Side-chain edits at an antibody interface with YajD

An arginine in a loop of YajD, a putative HNH nuclease from Bacillales, was the most distinctive residue of the site, contacted by both chains of the starting antibody Fv. Every structure and binding effect described here was predicted by computation, not measured.

Target sequence: MLLKICRCGKTVPMEQGMCEACTLIAEERRKQRHRDYKAKRTDTDNQKFYNSKPWRVTRARVKDRDNGLCQLCWSENKVKPMNTVHHIIPLEENNRLALVRSNLISLCEKCHQKVHKLYDVRTEKFNIQKKLRSLIG

Starting design: VH: EVQLVESGGGLVKPGGSLRLSCAASGYSVEDNYMHWVRQAPGKGLEWIGYISTWFGTRHYNEKFKTRFTISVDKAKNSAYLQMNSLRAEDTAVYYCTREDPDGVGLDYWGQGTLVTVSS VL: DIQMTQSPSSLSASVGDRVTITCRASEDILYYLAWYQQKPGKVPKLLIYDASKLHTGVPSRFSGTGSGTDYTLTISSLQPEDVATYFCQQNRYNGITFGQGTKLEIK

The predicted pose of the binder on its target:
């Protein structure tokens, strides 16, 4: 039986190529490259939308509705300029709500980042989505 | 004036195929969402799917995803529903209907076209 | 997949009555709900969108309320021309779901 040394230093049969641990690492790296490629394609499609005239008009209408202020900060009696118009239901879940003003709310950068972290947990996502929806008047 | 006119319905045998057309006027199919909805005789409304040329996306009710395909011809301002492997339970009136991107819901409906699947 | 359950399945009421139709979603749909009217032999017609907003040309006797999973269509004073089947529809996801419908008849 011929043997070879894996990249990590373990001895394995020649026909195996890598030890079990290194095989798992290689598979995870392959999966990560696939996710990164898919994320870049999605970002390109979103850039076309965010550069579109209908989006610019809608964003301006939402900013005017929200007085140019972060609505989460405003709900806590804080005055802070908005940075972005946030989709309460994300485009990947329903892109037909992309221009629907009841799905759009002005947020500052900090609140936008905070909201996105809350979207990682299903119950927190529903809770923050309900709060954001309630702030739209 | 917004109008939607379906055509292409008729009698077809089980296992057959049929292509429905929806001609739109008074607006551009490029700037709106086009849905297909069906209604079996005496039954409720069943959503089939929609297409958006703006996002380049199609979404289908899982029930139909393998057999039905929605497409658009921008030059003719028309949408299509290709139906394959038809079954008796596909007998229904088929509607095309518009959704305005401002989220007004399905605000304009065609008159419907009847598809009968019978041996 | 979101299930939409309407209640009741049918009802009869007199002209002038206040009529209430309920729609329950299997999960929170965040006010993304529409109501449709389908008169006998006619195509569906949009009545209400975003749970409570009247579509253009819809009589003010129609109203919508609700939040979360529970939504209600109300006709404040029933008229003879309101004989129809009424459908709710969720619009929170790419995939649309209709309720099974509620048939409304005049006594």
């Amino acid at each position: 039986m011929l043997l070879k040394i894996c990249r990590c230093g373990k001895t394995v049969p020649m026909e195996q190529g890598m030890c079990e641990a290194c095989t798992l690492i290689a598979e995870e790296r392959r999966k990560q490259r696939h996710r990164d490629y898919k994320a870049k394609r999605t970002d390109t499609d979103n850039q076309k939308f965010y550069n579109s005239k209908p989006w610019r008009v809608t964003r301006a209408r939402v900013k005017d509705r929200d007085n140019g202020l972060c609505q989460l900060c405003w709900s806590e009696n804080k005055v802070k300029p908005m940075n972005t118009v946030h989709h309460i239901i994300p485009l990947e879940e329903n892109n037909r709500l992309a221009l629907v003003r009841s799905n759009l709310i002005s947020l500052c950068e900090k609140c936008h980042q905070k909201v996105h972290k809350l979207y990682d947990v299903r119950t927190e996502k529903f809770n923050i989505q309900k709060k954001l929806r309630s702030l739209i008047g | 004036e917004v109008q939607l006119v379906e055509s292409g319905g008729g009698l077809v045998k089980p296992g057959g195929s049929l292509r429905l057309s929806c001609a739109a006027s008074g607006y551009s199919v490029e700037d709106n969402y086009m849905h297909w909805v069906r209604q079996a005789p005496g039954k409720g409304l069943e959503w089939i799917g929609y297409i958006s040329t703006w996002f380049g996306t199609r979404h289908y009710n899982e029930k139909f995803k393998t057999r039905f395909t929605i497409s658009v011809d921008k030059a003719k301002n028309s949408a299509y529903l290709q139906m394959n492997s038809l079954r008796a339970e596909d007998t229904a009136v088929y509607y095309c209907t518009r959704e305005d991107p401002d989220g007004v819901g399905l605000d304009y409906w065609g008159q419907g076209t009847l598809v009968t699947v019978s041996s | 997949d979101i299930q939409m359950t309407q209640s009741p399945s049918s009802l009869s009421a007199s002209v002038g009555d206040r009529v209430t139709i309920t729609c329950r979603a299997s999960e929170d749909i965040l006010y993304y709900l529409a109501w449709y009217q389908q008169k006998p032999g006619k195509v569906p017609k949009l009545l209400i969108y975003d749970a409570s907003k009247l579509h253009t040309g819809v009589p003010s006797r129609f109203s919508g309320t609700g939040s979360g999973t529970d939504y209600t269509l109300t006709i404040s004073s029933l008229q003879p021309e309101d004989v129809a089947t009424y459908f709710c529809q969720q619009n929170r996801y790419n995939g649309i779901t209709f309720g099974q419908g509620t048939k409304l008849e005049i006594k």

Binder residues are marked HC (heavy chain) or LC (light chain) and numbered sequentially along each chain; unmarked residues belong to the target. Initially, the arginine, Arg96, formed a salt bridge with HC Glu99 and lay against HC Tyr33, HC His35, HC Tyr50 and LC Ile96. Each candidate was made from the current lead, the best design up to that point.

The first candidate was HC Tyr50Pro + LC Leu30Ile. The tyrosine had hydrogen-bonded to Asn95 and rested against Arg96, while the leucine touched Gln129 and Lys130. Predicted affinity decreased relative to the start. The isoleucine added Phe126, but the proline made no lasting contact, and HC Thr57 also lost its hydrogen bond to Asn95. Poorer recognition of Asn95 and Arg96 was the likely cause, although the edits were not separated.

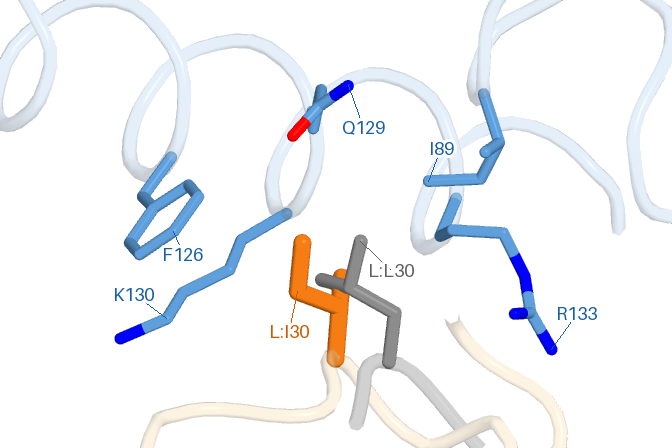
LC Leu30Ile beside Phe126, Gln129 and Lys130, with the old side chain gray, the new one orange and target residues blue. These views use one predicted model apiece and draw its polar contacts as dashes; the text counts only contacts that most of the models share.

LC Leu30Tyr + LC Tyr32Trp replaced the same leucine and a tyrosine that touched Ile89, Leu97 and Arg133 and hydrogen-bonded to Asn103 and the Ser102 backbone. The candidate scored below the starting design. LC Tyr30 hydrogen-bonded to Gln129 but gave up Lys130 and a backbone bond to Arg133. LC Trp32 kept the packing without the hydrogen bonds. The larger rings may have fitted this surface less well.

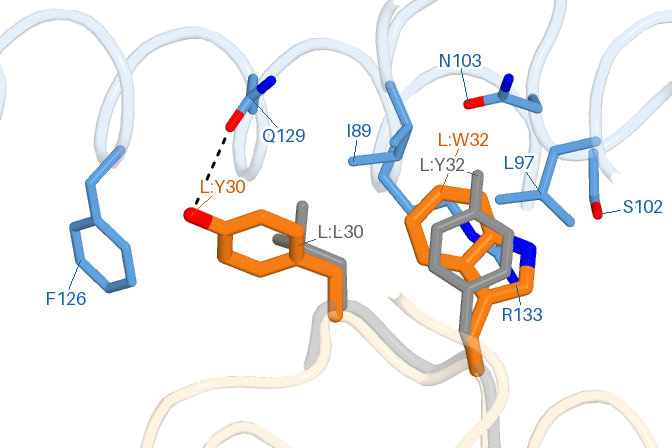
LC Leu30Tyr + LC Tyr32Trp with Ile89, Leu97, Asn103 and Gln129.

In LC Tyr31Glu + LC Arg92Trp, the outgoing tyrosine had lain against Arg133, and the arginine had touched Ile89 and Phe126 and hydrogen-bonded to Gln129. This was expected to be a weaker binder. Despite its opposite charge, the glutamate only grazed Arg133, and the tryptophan lost Phe126 and Gln129. These losses apparently outweighed gains elsewhere, including a salt bridge from HC Asp102 to Arg61.

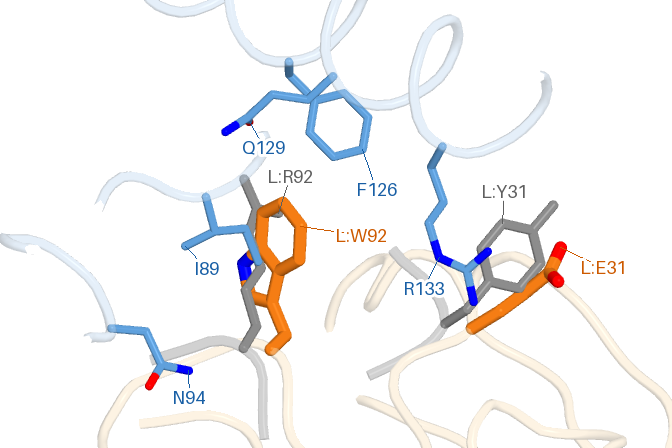
LC Tyr31Glu + LC Arg92Trp with Ile89, Phe126, Gln129 and Arg133.

LC Tyr32Phe + LC Asn94Ala removed the hydroxyl from the tyrosine bonded to Ser102 and Asn103, and shortened an asparagine bonded to the backbone of Glu93 and Asn95. Predicted affinity increased, and this candidate became the current lead. Those hydrogen bonds disappeared, but LC Phe32 sat against Ile89, Leu97, Ser102, Asn103 and Arg133. LC Ala94 still touched the target's Asn94 and kept a backbone bond to Arg96. Polar groups must shed water to enter an interface, and one or both may not have repaid that cost.

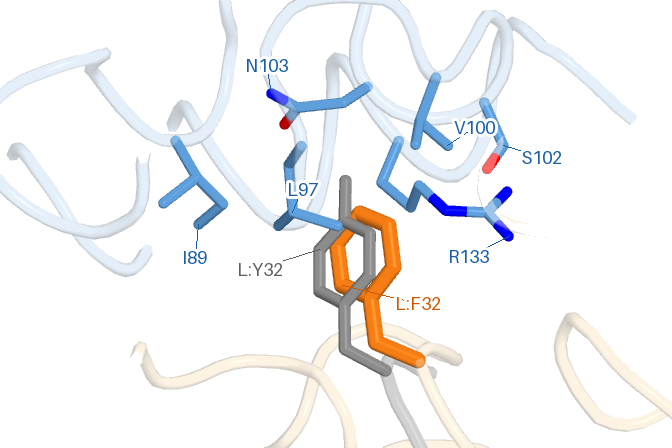
LC Tyr32Phe among Ile89, Leu97, Ser102, Asn103 and Arg133.

HC Tyr33Gln + HC Trp54Phe changed a tyrosine that flanked Arg96 and hydrogen-bonded to the Asn95 backbone, and a tryptophan that now touched only Ser52. The candidate scored about level with the current lead and was not kept. The glutamine retained Arg96 but lost the hydrogen bond, while the phenylalanine added Phe49. A loss and a gain may have cancelled, or neither mattered much.

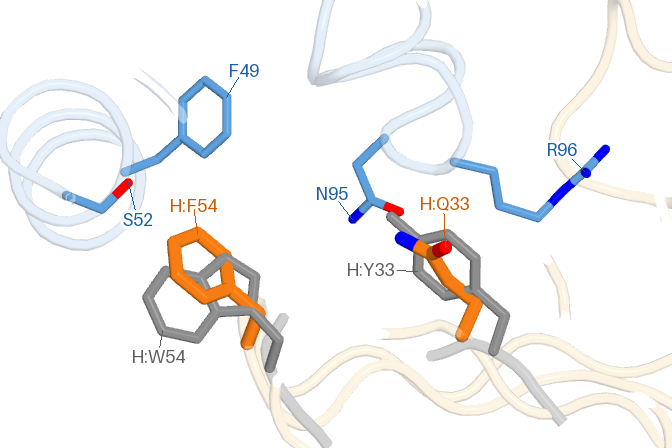
HC Tyr33Gln + HC Trp54Phe with Phe49, Ser52, Asn95 and Arg96.

Next came LC Asp50Glu + LC Arg92Trp. The aspartate had hydrogen-bonded to Ser102, and the arginine now engaged only the target's Asn94, through its own backbone. The result was inferior by the score. Both bonds survived and the tryptophan reached Ile89, Phe126 and Gln129, but LC Asp28 parted from Lys130 and LC Phe32 from Arg133. Both candidates containing LC Trp92 had fared worse, suggesting that its bulk disturbed neighboring residues.

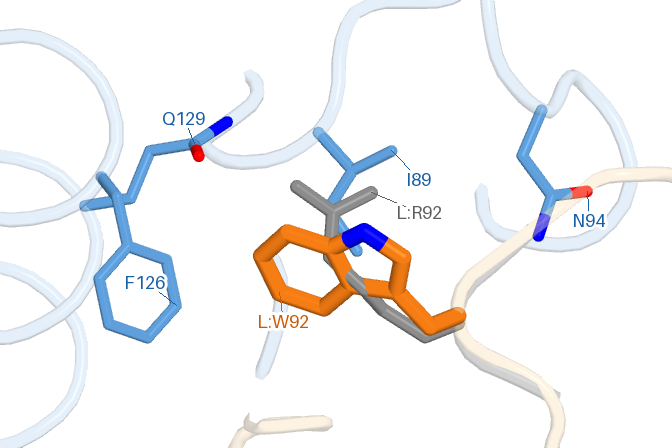
LC Arg92Trp near Ile89, Phe126 and Gln129, with the old binder superimposed on the new pose.

HC Trp54Phe + LC Tyr31Lys exchanged the tryptophan on Ser52 and the tyrosine on Arg133. This candidate scored above the current lead and replaced it. HC Phe54 again reached Phe49 as well as Ser52, and LC Lys31 stayed against Arg133, though LC Asp28 lost Lys130. Packing between the phenyl rings was a plausible gain, but neither edit was isolated. The contacts offered no reason why lysine would help beside a like charge.

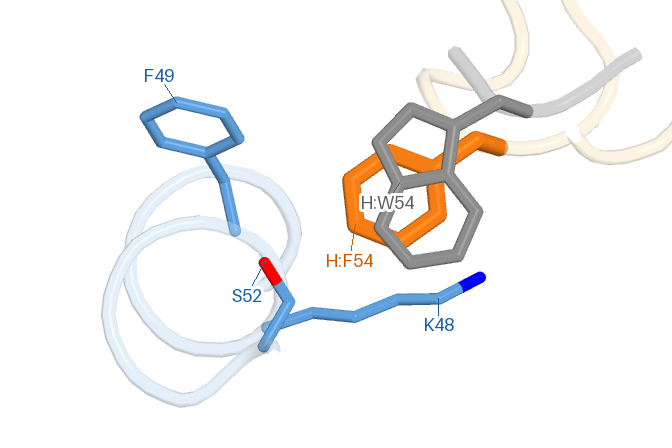
HC Trp54Phe beside Lys48, Phe49 and Ser52.

HC Phe55His + LC Asn91Gly altered a ring in contact with Phe49, Leu91, Asn95 and Ala98, and an asparagine hydrogen-bonded to Arg96. Predicted affinity decreased. The histidine bonded to the Asn95 backbone but lost Leu91 and Ala98. The glycine bonded to Arg96 through its backbone, while HC His35 and LC Ile96 no longer lay against that arginine. Either reduced nonpolar contact or a looser enclosure of Arg96 could explain the result.

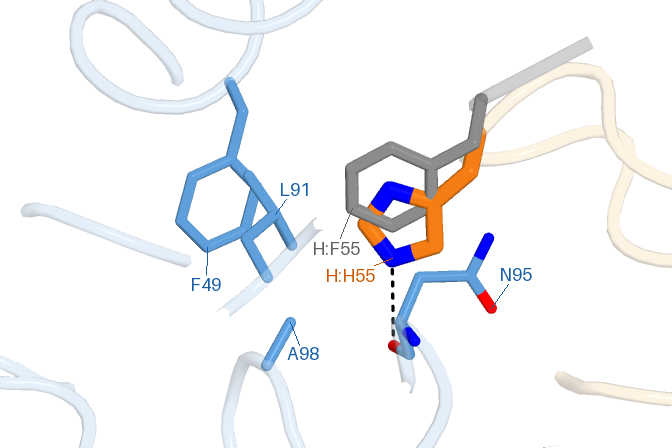
HC Phe55His with Phe49, Leu91, Asn95 and Ala98.

HC Tyr33Phe + LC Ile96Leu edited two residues lining Arg96, of which the tyrosine also bonded to the Asn95 backbone. Predicted affinity was essentially unchanged, and the current lead stood. Both replacements still touched Arg96, and the phenylalanine met Asn95 without a hydrogen bond. As with the earlier glutamine, that bond appeared dispensable.

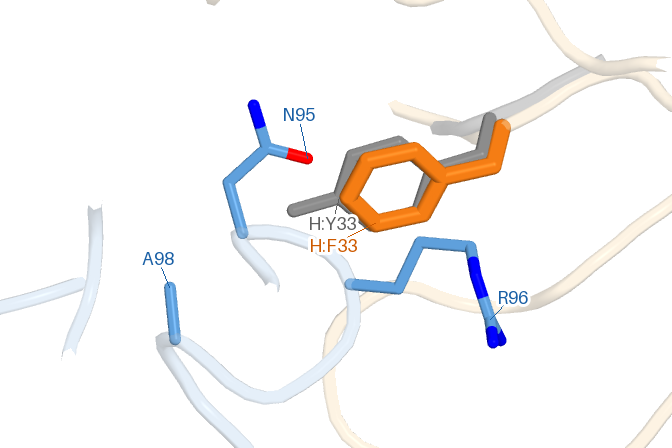
HC Tyr33Phe beside Asn95, Arg96 and Ala98.

In HC His35Ile + HC Phe55Leu, the histidine had bordered Arg96, and the phenylalanine had spanned Phe49, Leu91, Asn95 and Ala98. The candidate was expected to be a weaker binder than the current lead. The isoleucine had no consistent contact with the target, and the leucine lost Leu91 and Ala98, as histidine had at that position. Hydrophobic character seemed insufficient without matching shape and reach.

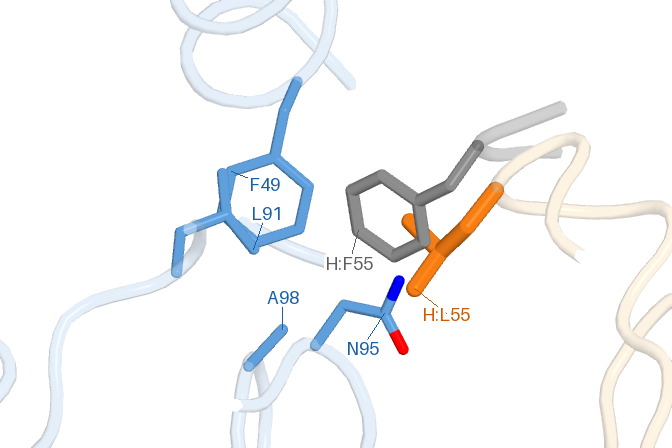
HC Phe55Leu with Phe49, Leu91, Asn95 and Ala98.

HC Phe54Trp + LC Ala94Tyr enlarged the ring on Phe49 and Ser52 and the alanine on the target's Asn94. It scored below the current lead. The restored tryptophan traded Phe49 for the target's Pro54. The tyrosine added Glu93 and Asn95, but the bond from HC Thr57 to Asn95 disappeared. Crowding near Asn95, the lost Phe49 contact, or both may have been responsible.

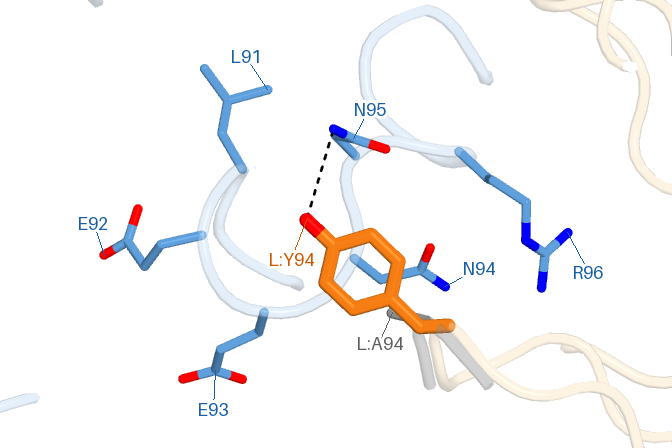
LC Ala94Tyr alongside the target stretch from Leu91 to Arg96.

HC Pro101Ala + HC Asp102Gln changed residues that only brushed the target around Leu99 and Val100, the aspartate also skimming Arg61 and Arg101. The candidate was comparable by the score and was not carried forward. Both replacements remained marginal contacts, which probably explained the lack of effect.

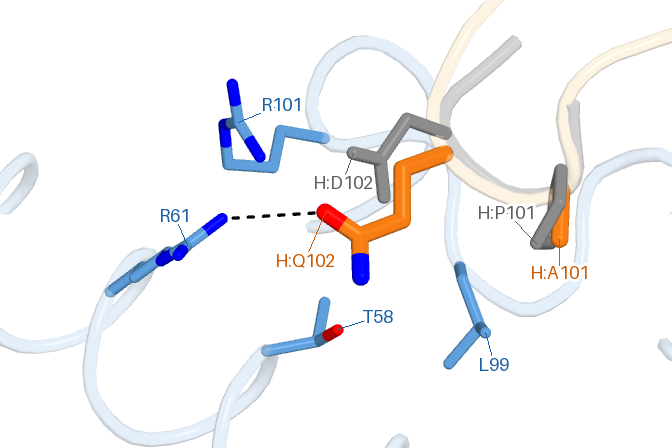
HC Pro101Ala + HC Asp102Gln with Thr58, Arg61, Leu99 and Arg101.

HC Thr57Ser + LC Tyr93Lys replaced a threonine hydrogen-bonded to Asn95 and a tyrosine whose backbone bonded to the target's Asn94 and Arg96. Predicted affinity held about steady, leaving the current lead in place. All these bonds persisted, presumably because serine kept a hydroxyl and lysine offered the same backbone. Added light-chain contacts with Ile89 and Lys130 brought no evident benefit.

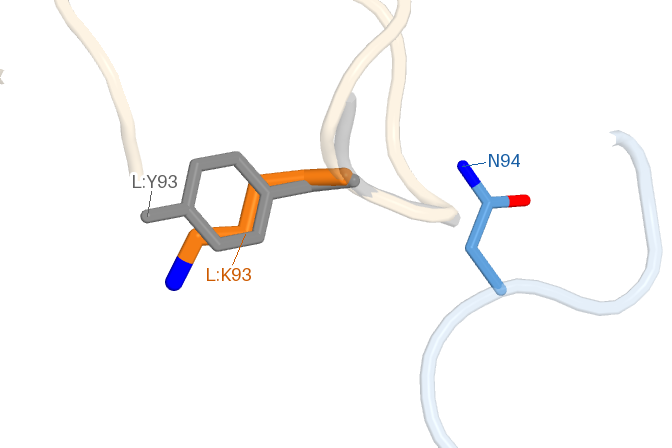
LC Tyr93Lys beside the target's Asn94.

HC Asp102Phe + LC Tyr93Ile changed the aspartate near Arg61 and Leu99 and the same backbone-bonded tyrosine. It scored about the same as the current lead and was not adopted. The phenylalanine settled against Leu99, and the isoleucine preserved the backbone bonds, suggesting that both positions tolerated quite different side chains.

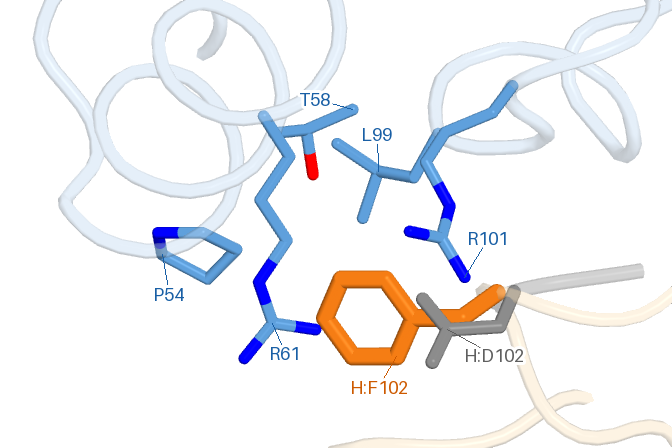
HC Asp102Phe with Thr58, Arg61, Leu99 and Arg101.

The best design overall was HC Trp54Phe + LC Tyr31Lys + LC Tyr32Phe + LC Asn94Ala. It scored far above the start, and its interface was predicted with confidence.

Final design: VH: EVQLVESGGGLVKPGGSLRLSCAASGYSVEDNYMHWVRQAPGKGLEWIGYISTFFGTRHYNEKFKTRFTISVDKAKNSAYLQMNSLRAEDTAVYYCTREDPDGVGLDYWGQGTLVTVSS VL: DIQMTQSPSSLSASVGDRVTITCRASEDILKFLAWYQQKPGKVPKLLIYDASKLHTGVPSRFSGTGSGTDYTLTISSLQPEDVATYFCQQNRYAGITFGQGTKLEIK

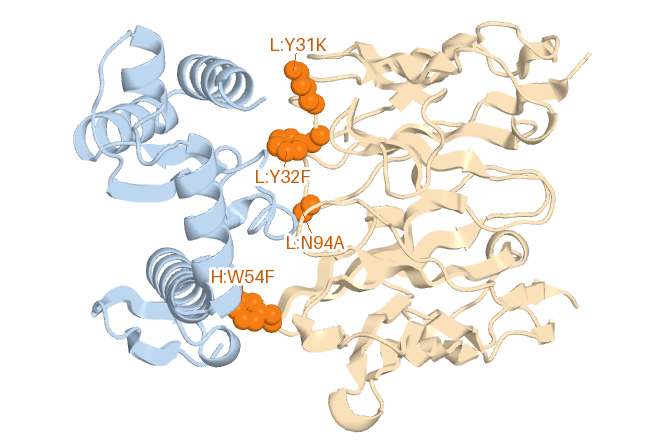
The final complex, with the target pale blue, the binder pale orange and side chains that differ from the start as orange spheres.

Because edits came in pairs, preferences at single positions remained inferences. The predictions favored a binder that enclosed Arg96, with an acid at HC 99, rings at HC 35 and HC 50, asparagine at LC 91 and an aliphatic residue at LC 96. They also favored hydroxyls at HC 50 and HC 57 for Asn95, and backbone hydrogen bonds from LC 91–94 to the same target loop. Around this core, phenylalanine was preferred at HC 54 against Phe49, at HC 55 against Leu91 and Ala98, and at LC 32 against Leu97. A small residue suited LC 94, and one reaching Arg133 suited LC 31. HC 33, HC 101, HC 102 and LC 93 tolerated the replacements tried. The predictions disfavored candidates that stripped side chains from around Arg96, replaced HC Phe55, or put larger rings at LC 30, LC 32, LC 92 or LC 94, even when those rings added contacts.